# Reading a nanobody interface on a bacterial addiction module antitoxin

The nanobody covers a patch of its target, a bacterial addiction module antitoxin, where a beta strand runs beside a helical surface. Both parts mix hydrophobic side chains with charged ones.

Target sequence: MTCYKVELKKSAEKSLLKLPKPVIAKVIDLLQGLVHEPRPSGCKKLTGSTNTYRIRTGDYRVVYSIFDDVLVIDVIKIGHRKEIYKY

Starting nanobody: QLQLVESGGGLVQAGGSLRLSCTASGRGLSMGWFRQGPGKEREFVARIYIKIDFAYYADSVKGRFTISRDNAKNTLYLQMNSLKSEDTAVYYCAATTGRYIAITEGDASWGKGTRVTVSS

Folding the sequences together gives this model.
């Protein structure tokens, strides 16, 4: 069974900690799910990227990059859709 | 490379309570408890995102177990109430390393475990 390591960049962590607690809970649960399924239903590859995806929970977006060769997911941005709508 | 040492296991009657401790040499973004019953695979029990003490539990233990952390002592706790015979297992403390937030079976730092036996 393939297991990805899910890394949270410092800037993404700062953004996560500013969210309402129920949203933090949903985002963390979503990130845990990426361990076994890096491309879950509802994720979208960002236009112009080779390995960067976004996925949503409610009005919030999570942007992450998948490095399949080393089994790492790098979470680079988390925020409300109004604040990161270009993703 | 975190060193994790569990303690507090023992023999307890069904319906009783037990508190497990895990002393850690450092901090991960997530810490948790897993358990392995006789002849079974290791299973998730509880995890906590330590920056805000947000806890998540397996359905089988919700309402009975509470995970918590004492930041000053670098100690993770699992308070287990209303214990059942099916809670009999070796309980393992686990922590992520570096900036990893999700606990994985193969990549987390793990303790050696503490045995909990629940008698009927």
């Amino acid at each position: 069974m393939t297991c990805y390591k899910v890394e949270l960049k410092k800037s993404a962590e700062k953004s996560l900690l500013k969210l309402p607690k129920p949203v933090i809970a949903k985002v963390i649960d979503l990130l845990q799910g990426l361990v076994h399924e890096p491309r879950p239903s509802g994720c979208k590859k960002l236009t112009g990227s080779t390995n960067t995806y976004r996925i949503r929970t409610g009005d919030y977006r999570v942007v992450y990059s998948i490095f399949d060769d080393v089994l790492v997911i790098d979470v680079i941005k988390i925020g409300h859709r109004k604040e990161i709508y270009k993703y | 490379q975190l060193q994790l040492v569990e303690s507090g296991g023992g023999l307890v009657q069904a319906g009783g309570s037990l508190r497990l401790s895990c002393t850690a040499s450092g901090r991960g973004l997530s810490m948790g408890w897993f358990r392995q019953g006789p002849g079974k695979e290791r299973e998730f029990v509880a995890r906590i995102y330590i920056k805000i003490d947000f806890a998540y539990y397996a359905d089988s233990v919700k309402g009975r177990f509470t995970i918590s952390r004492d930041n000053a002592k670098n100690t993770l706790y699992l308070q287990m109430n209303s214990l059942k015979s099916e809670d009999t297992a070796v309980y393992y403390c686990a922590a992520t390393t570096g900036r990893y937030i999700a606990i994985t079976e193969g990549d987390a730092s793990w303790g050696k475990g503490t045995r909990v036996t629940v008698s009927s």

Numbering is sequential along each chain and follows no antibody scheme. In the starting design, the binder's CDR3 loop lies along the target strand, K5 to L8, while CDR2 faces helical target residues between E13 and Q32.

All structures and outcomes here come from a model that predicts and scores the interface, and none has been confirmed by experiment. Each variant adds one binder mutation to the current lead, the best design up to that point.

## Where the loops meet the target

G98R replaces a CDR3 glycine that has no consistent contact with the target. The variant is about level by the score, so the starting design remains the current lead. The arginine only grazes target E7, probably too lightly for their opposite charges to help.

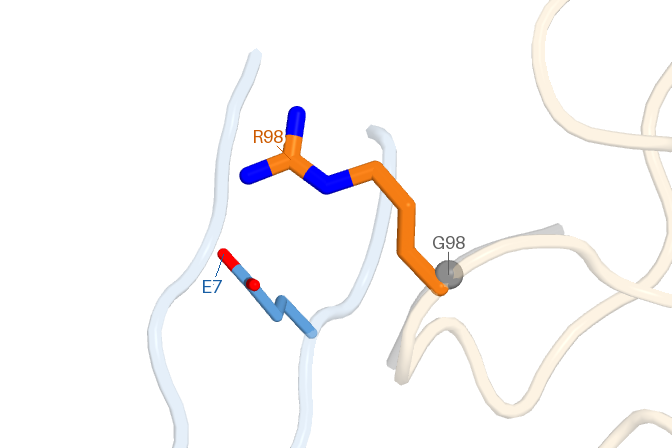
G98R near target E7, with the old residue in gray, the new one in orange and target residues in blue. Only one of the repeated predictions is pictured each time, with dashes for its possible hydrogen bonds; some don't hold up in repeat predictions, and the text doesn't count them.

Y49D changes a CDR2 tyrosine that hydrogen-bonds to target E13 and rests against target L16, L17 and I28. It is predicted to impair binding and is dropped. The model cannot place this variant reliably, so its contacts are unknown. A likely problem is that a short, charged side chain is a poor cover for hydrophobic residues.

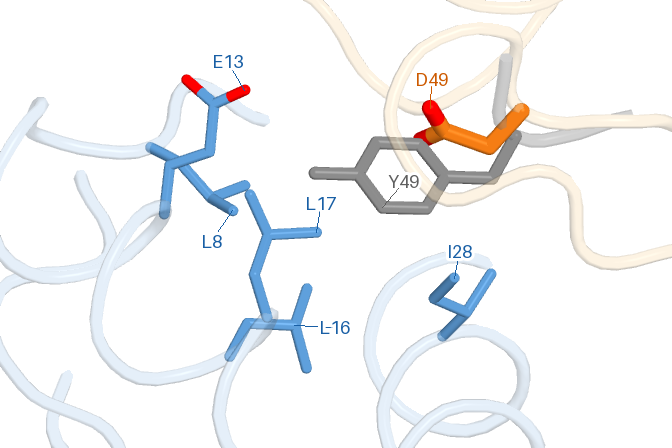
Y49D with target L8, E13, L16, L17 and I28.

Y56V, at the far end of CDR2, replaces a tyrosine that just brushes target D29. This variant is superior by the score and becomes the current lead. Valine makes no lasting contact with the target, so the contacts do not explain the gain.

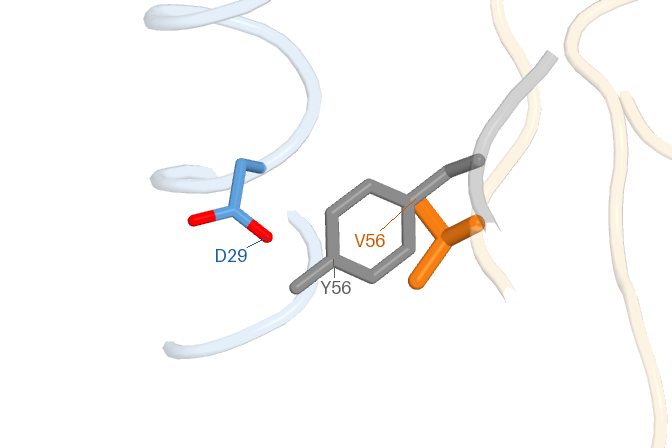
Y56V beside target D29.

G98R is now tested alongside V56, again replacing a glycine with no regular target partner. The variant is less likely to bind, by the model, and glycine stays. No dependable pose emerges to show why. Arginine helps in neither background, and the difference suggests that its cost depends on the rest of the binder.

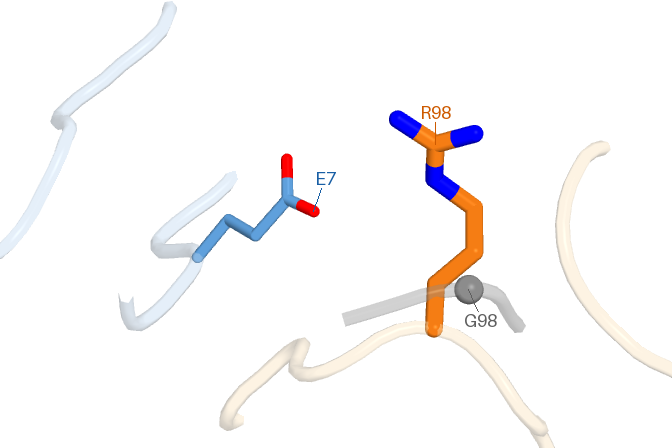
G98R shown with target E7.

F54Y adds a hydroxyl to a CDR2 phenylalanine that lies on target A25 and I28. It is predicted to improve binding greatly and is carried forward. The ring keeps both contacts and now also touches target D29 and hydrogen-bonds to it. Binder K51 meanwhile goes from a salt bridge to simple packing with target E13. Tyrosine probably suits this spot because it covers the nonpolar part of the helix while reaching the acid next to it.

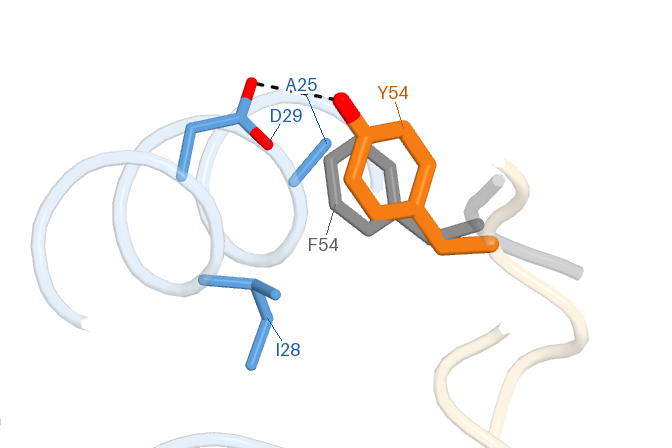
F54Y against target A25, I28 and D29.

## CDR3 along the target strand

D107S removes a negative charge late in CDR3, where the aspartate touches target K5 without forming a salt bridge. By the model, the variant is more likely to bind, and it takes over as the current lead. Serine still touches target K5. Elsewhere, binder K51 recovers its salt bridge with target E13, and binder Y100 loses contact with target V6. A small neutral residue may be easier to shield from water here than an unpaired carboxylate.

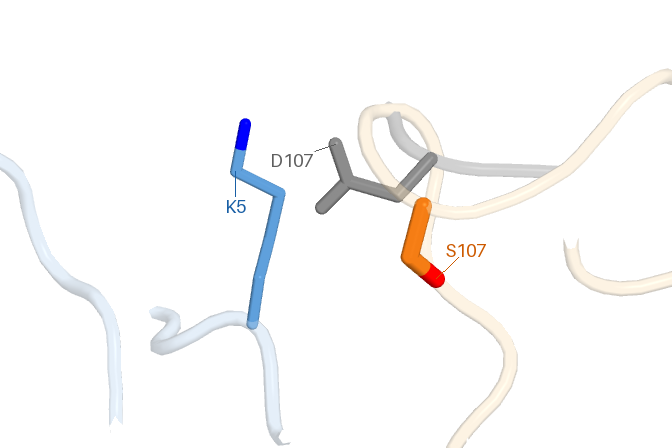
D107S next to target K5.

I101F alters a CDR3 residue whose backbone hydrogen-bonds to that of target V6, and whose side chain sits among target V6, L8 and L31. The result is inferior by the score, so isoleucine is retained. The backbone bond survives, and the ring meets target L8, I28 and L31. However, binder R47 loses its salt bridge to target D29, and binder Y49 and Y54 stop packing against target L17 and D29, respectively. The larger ring seems to crowd the neighboring CDR2 contacts.

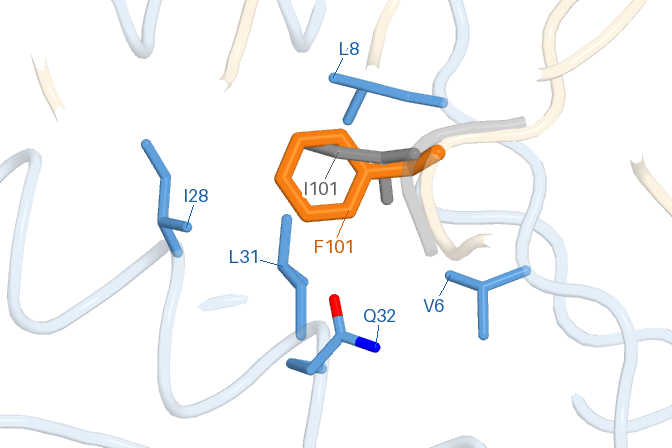
I101F among target V6, L8, I28, L31 and Q32.

T104F puts a ring in place of a CDR3 threonine that contacts target C3 and V35. It is predicted to impair binding severely and is set aside. Phenylalanine keeps those partners and adds target Y4 and K5, while binder R47 loses its hydrogen bond to target Q32. Touching more residues need not mean a better fit, and the bulk may strain the way the loop sits on the strand.

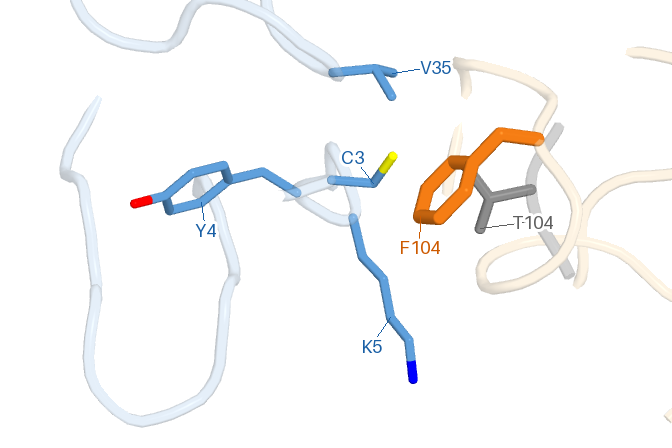
T104F with target C3, Y4, K5 and V35.

## The helical face and its acidic residues

Y49F takes the hydroxyl off the tyrosine that, in the current lead, hydrogen-bonds to target E13 and covers target L17 and I28. Predicted binding is essentially unchanged, and the lead keeps tyrosine. Phenylalanine gives up the hydrogen bond but holds both hydrophobic contacts. Taken with Y49D, this suggests that the ring matters more than the hydroxyl.

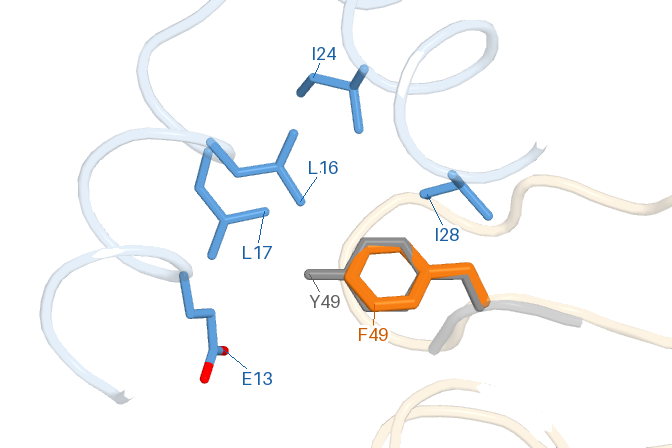
Y49F facing target E13, L16, L17, I24 and I28.

R99K exchanges one positive residue for another in CDR3. The arginine lies against target E7 and K10, forms a salt bridge with target E13, and hydrogen-bonds to the backbone of target L8 through both its main chain and its side chain. The variant is inferior by the score and is not kept. Only the backbone pairing with target L8 remains. Charge alone appears insufficient, as arginine's longer reach and branched tip probably let it link strand and helix.

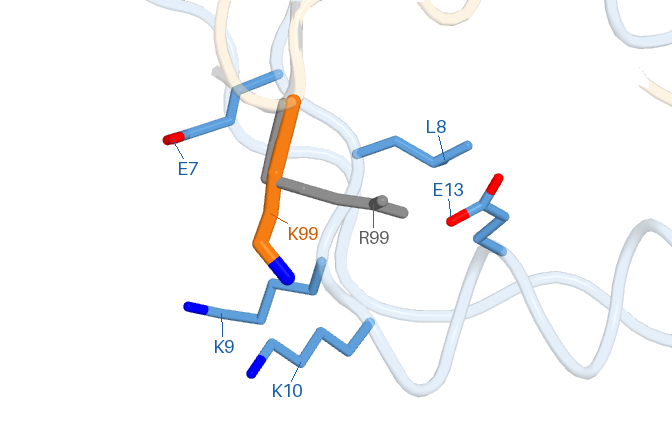
R99K with target E7, L8, K9, K10 and E13.

I52F enlarges a CDR2 residue that leans on target I24. By the model it is about as likely to bind as the current lead, which stays in place. The ring spreads over target L16, L17, I24 and I28, but binder Y49 loses target L17 and binder R47 loses its salt bridge with target D29. The gains and losses may simply cancel.

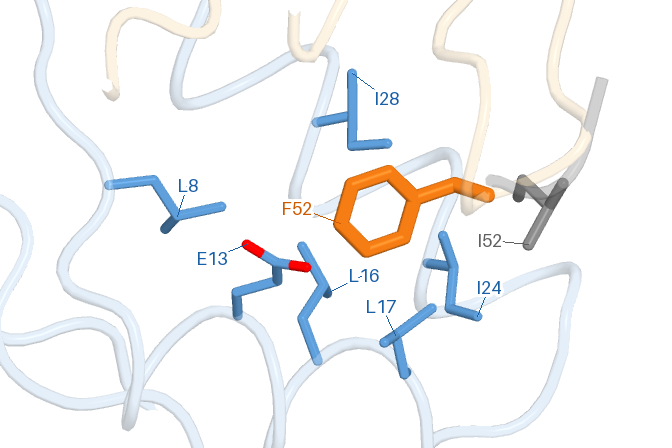
I52F with target L8, E13, L16, L17, I24 and I28.

R47T shortens the arginine at the start of CDR2, which forms a salt bridge with target D29 and both touches and hydrogen-bonds to target Q32. The two designs are comparable by the score, and arginine remains. Threonine has no persistent target contact, while binder Y100 picks up target V6 and binder I101 picks up target I28. Either that packing compensates, or the arginine's polar contacts contribute less than they appear to. Their loss in other variants is therefore a weak explanation on its own.

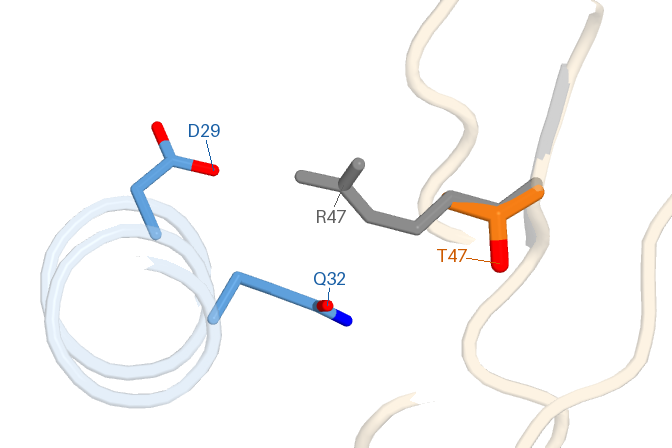
R47T near target D29 and Q32.

K51H replaces the CDR2 lysine that forms a salt bridge with target E13 and lies against target L17. The mutation is predicted to impair binding and is discarded. Histidine still touches target L17 and makes a hydrogen bond to target E13 in place of the salt bridge. Its stiff ring may fit this site less comfortably, though the contacts alone do not establish the cause.

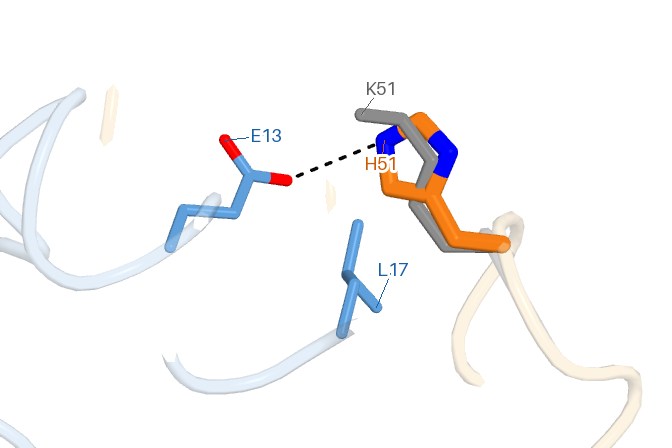
K51H beside target E13 and L17.

Y49M puts a flexible, nonpolar chain where tyrosine bonds to target E13 and rests on target L17 and I28. The model rates this variant less likely to bind, so the lead is unchanged. Methionine contacts target L16 and I28 but leaves L17 and E13. Binder I101 also loses target L8, while binder K51 gains packing against target E13. Since phenylalanine is tolerated here, a flat aromatic shape seems to matter beyond hydrophobicity.

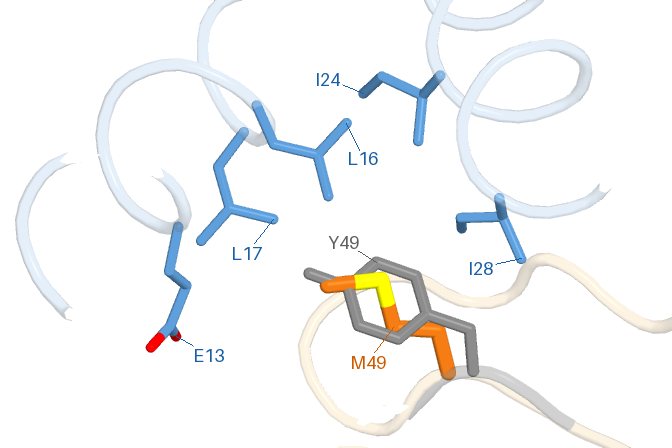
Y49M facing target E13, L16, L17, I24 and I28.

K51S swaps in a small polar residue for the lysine that pairs with target E13 and touches target L17. It has little effect on predicted binding, and lysine is kept. Serine hydrogen-bonds to target E13 and retains L17, while binder Y49 and I101 gain contacts with target I24 and I28, respectively. The salt bridge thus looks dispensable, which points to shape more than lost charge as histidine's problem.

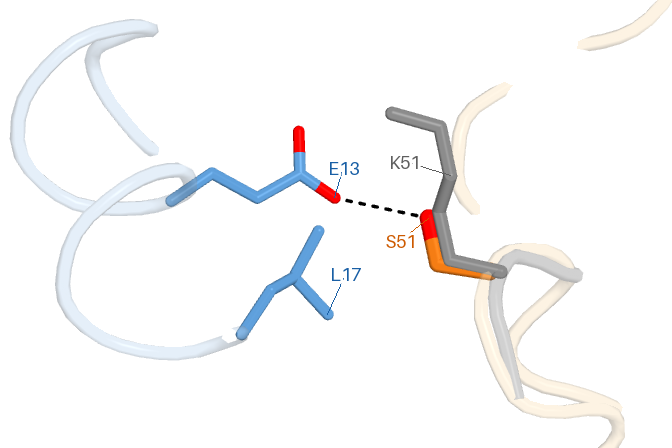
K51S beside target E13 and L17.

## The strand and its seam with the helices

I101L moves the branch point of the side chain lying among target V6, L8 and L31. The variant is roughly equal by the score and does not displace the current lead. Leucine preserves the backbone bond to target V6, and its side chain meets target I28 and L31. Binder R47 loses its salt bridge with target D29, and binder T104 loses target V35. The site apparently accepts an aliphatic residue of this size more readily than phenylalanine.

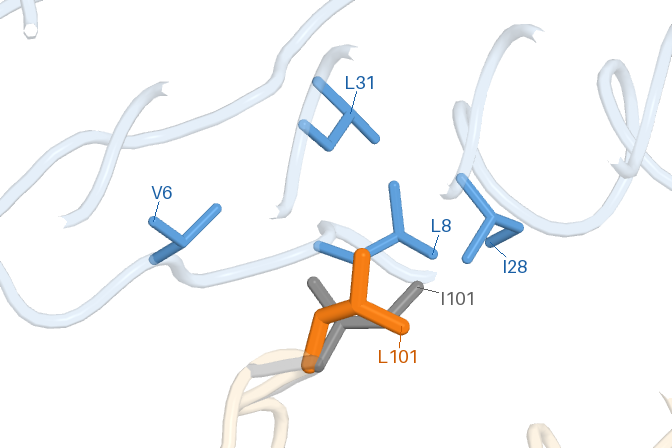
I101L among target V6, L8, I28 and L31.

L29F changes a binder CDR1 leucine that contacts target L8. It is predicted to impair binding, so leucine stays. The ring reaches target E13 as well as L8, and the neighboring contacts rearrange. Binder Y49 switches its hydrogen bond from target E13 to Q32, binder R47 loses its polar links to target D29 and Q32, and binder I52 gains target I28. The extra volume probably nudges CDR2 into a less favorable position.

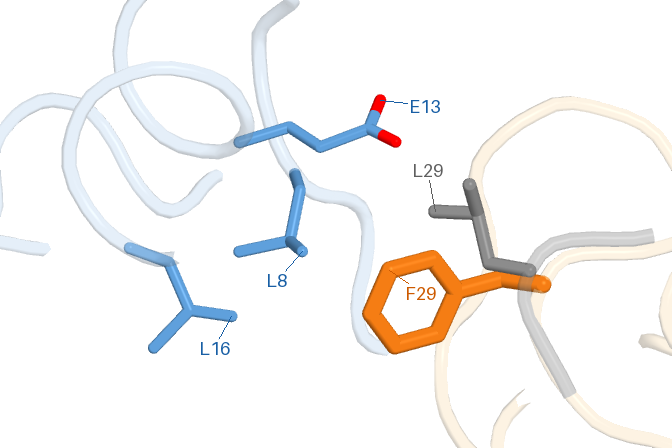
L29F with target L8, E13 and L16.

A102L extends a CDR3 alanine that sits against target V6. By the score this variant is inferior, and it is not carried forward. Leucine touches target V6, L31 and Q32, and binder I52 gains target L17, but binder R47 loses its hold on target D29 and Q32. Because R47T gives up those contacts without a clear penalty, crowding by the leucine is the more plausible cause.

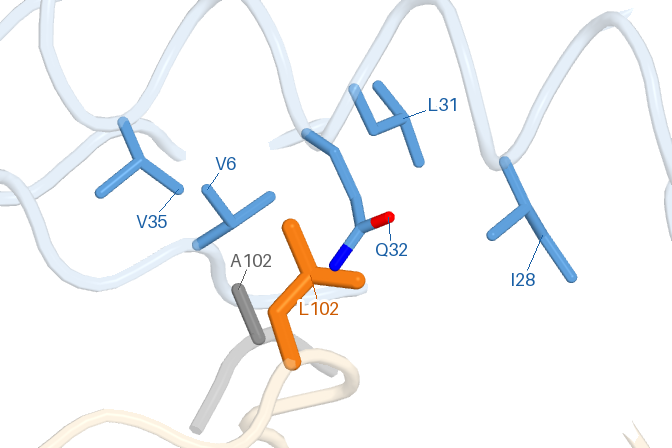
A102L with target V6, I28, L31, Q32 and V35.

S107R places a long, positive side chain where the serine touches target K5. The variant is far less likely to bind, by the model, and serine is retained. Arginine contacts target C3 and K5 and hydrogen-bonds to the C3 backbone, but it brings its charge close to that of target K5. Repulsion probably outweighs the added bond.

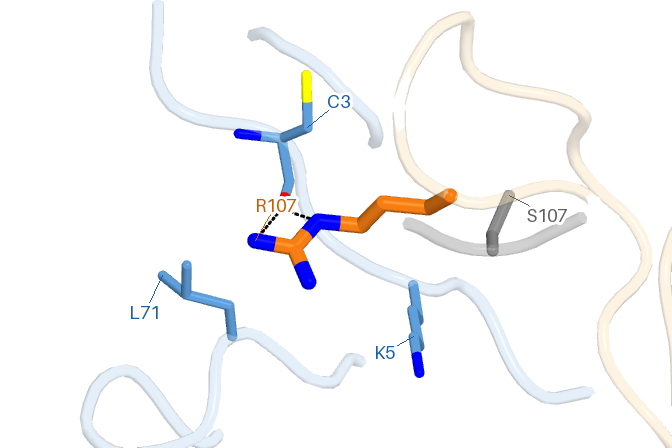
S107R with target C3, K5 and L71, with the old binder superimposed on the new pose.

## What this target wants from a binder

The best design overall carries Y56V, F54Y and D107S. It is far superior to the starting design by the score, and its interface is predicted with confidence.

Final nanobody: QLQLVESGGGLVQAGGSLRLSCTASGRGLSMGWFRQGPGKEREFVARIYIKIDYAVYADSVKGRFTISRDNAKNTLYLQMNSLKSEDTAVYYCAATTGRYIAITEGSASWGKGTRVTVSS

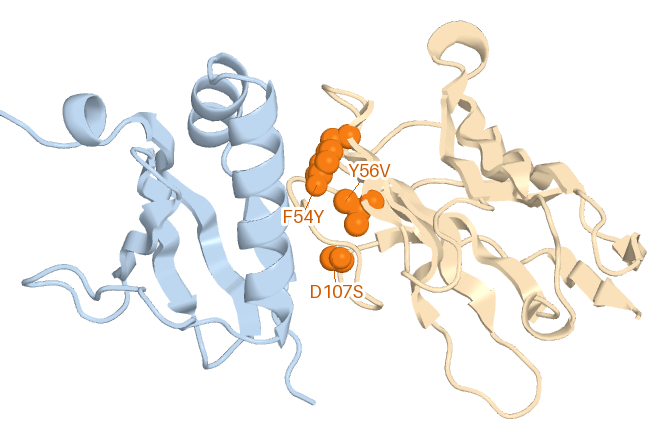
The whole final complex, with the target in pale blue, the binder in pale orange and the side chains that differ from the start as orange spheres.

Along the strand, the predictions favor a CDR3 that pairs its backbone with target V6 and L8. On the binder, they prefer arginine at 99 to reach target E13, isoleucine or leucine at 101 for the hydrophobic seam, and a small neutral serine at 107 beside target K5.

On the helical face, they favor an aromatic ring at binder position 49 over target L17 and I28, and tyrosine at 54 to combine packing with a hydrogen bond to target D29. Valine is preferred to tyrosine at binder position 56, for no evident structural reason. The salt bridges from binder R47 and K51 appear optional, and binder position 52 accepts isoleucine or phenylalanine.

The predictions argue against extra bulk at binder positions 29, 101, 102 and especially 104, even when it adds contacts. They also disfavor aspartate or methionine at 49, histidine at 51, arginine at 98 and lysine at 99, and they strongly disfavor arginine at 107, where it faces the target's own positive charge.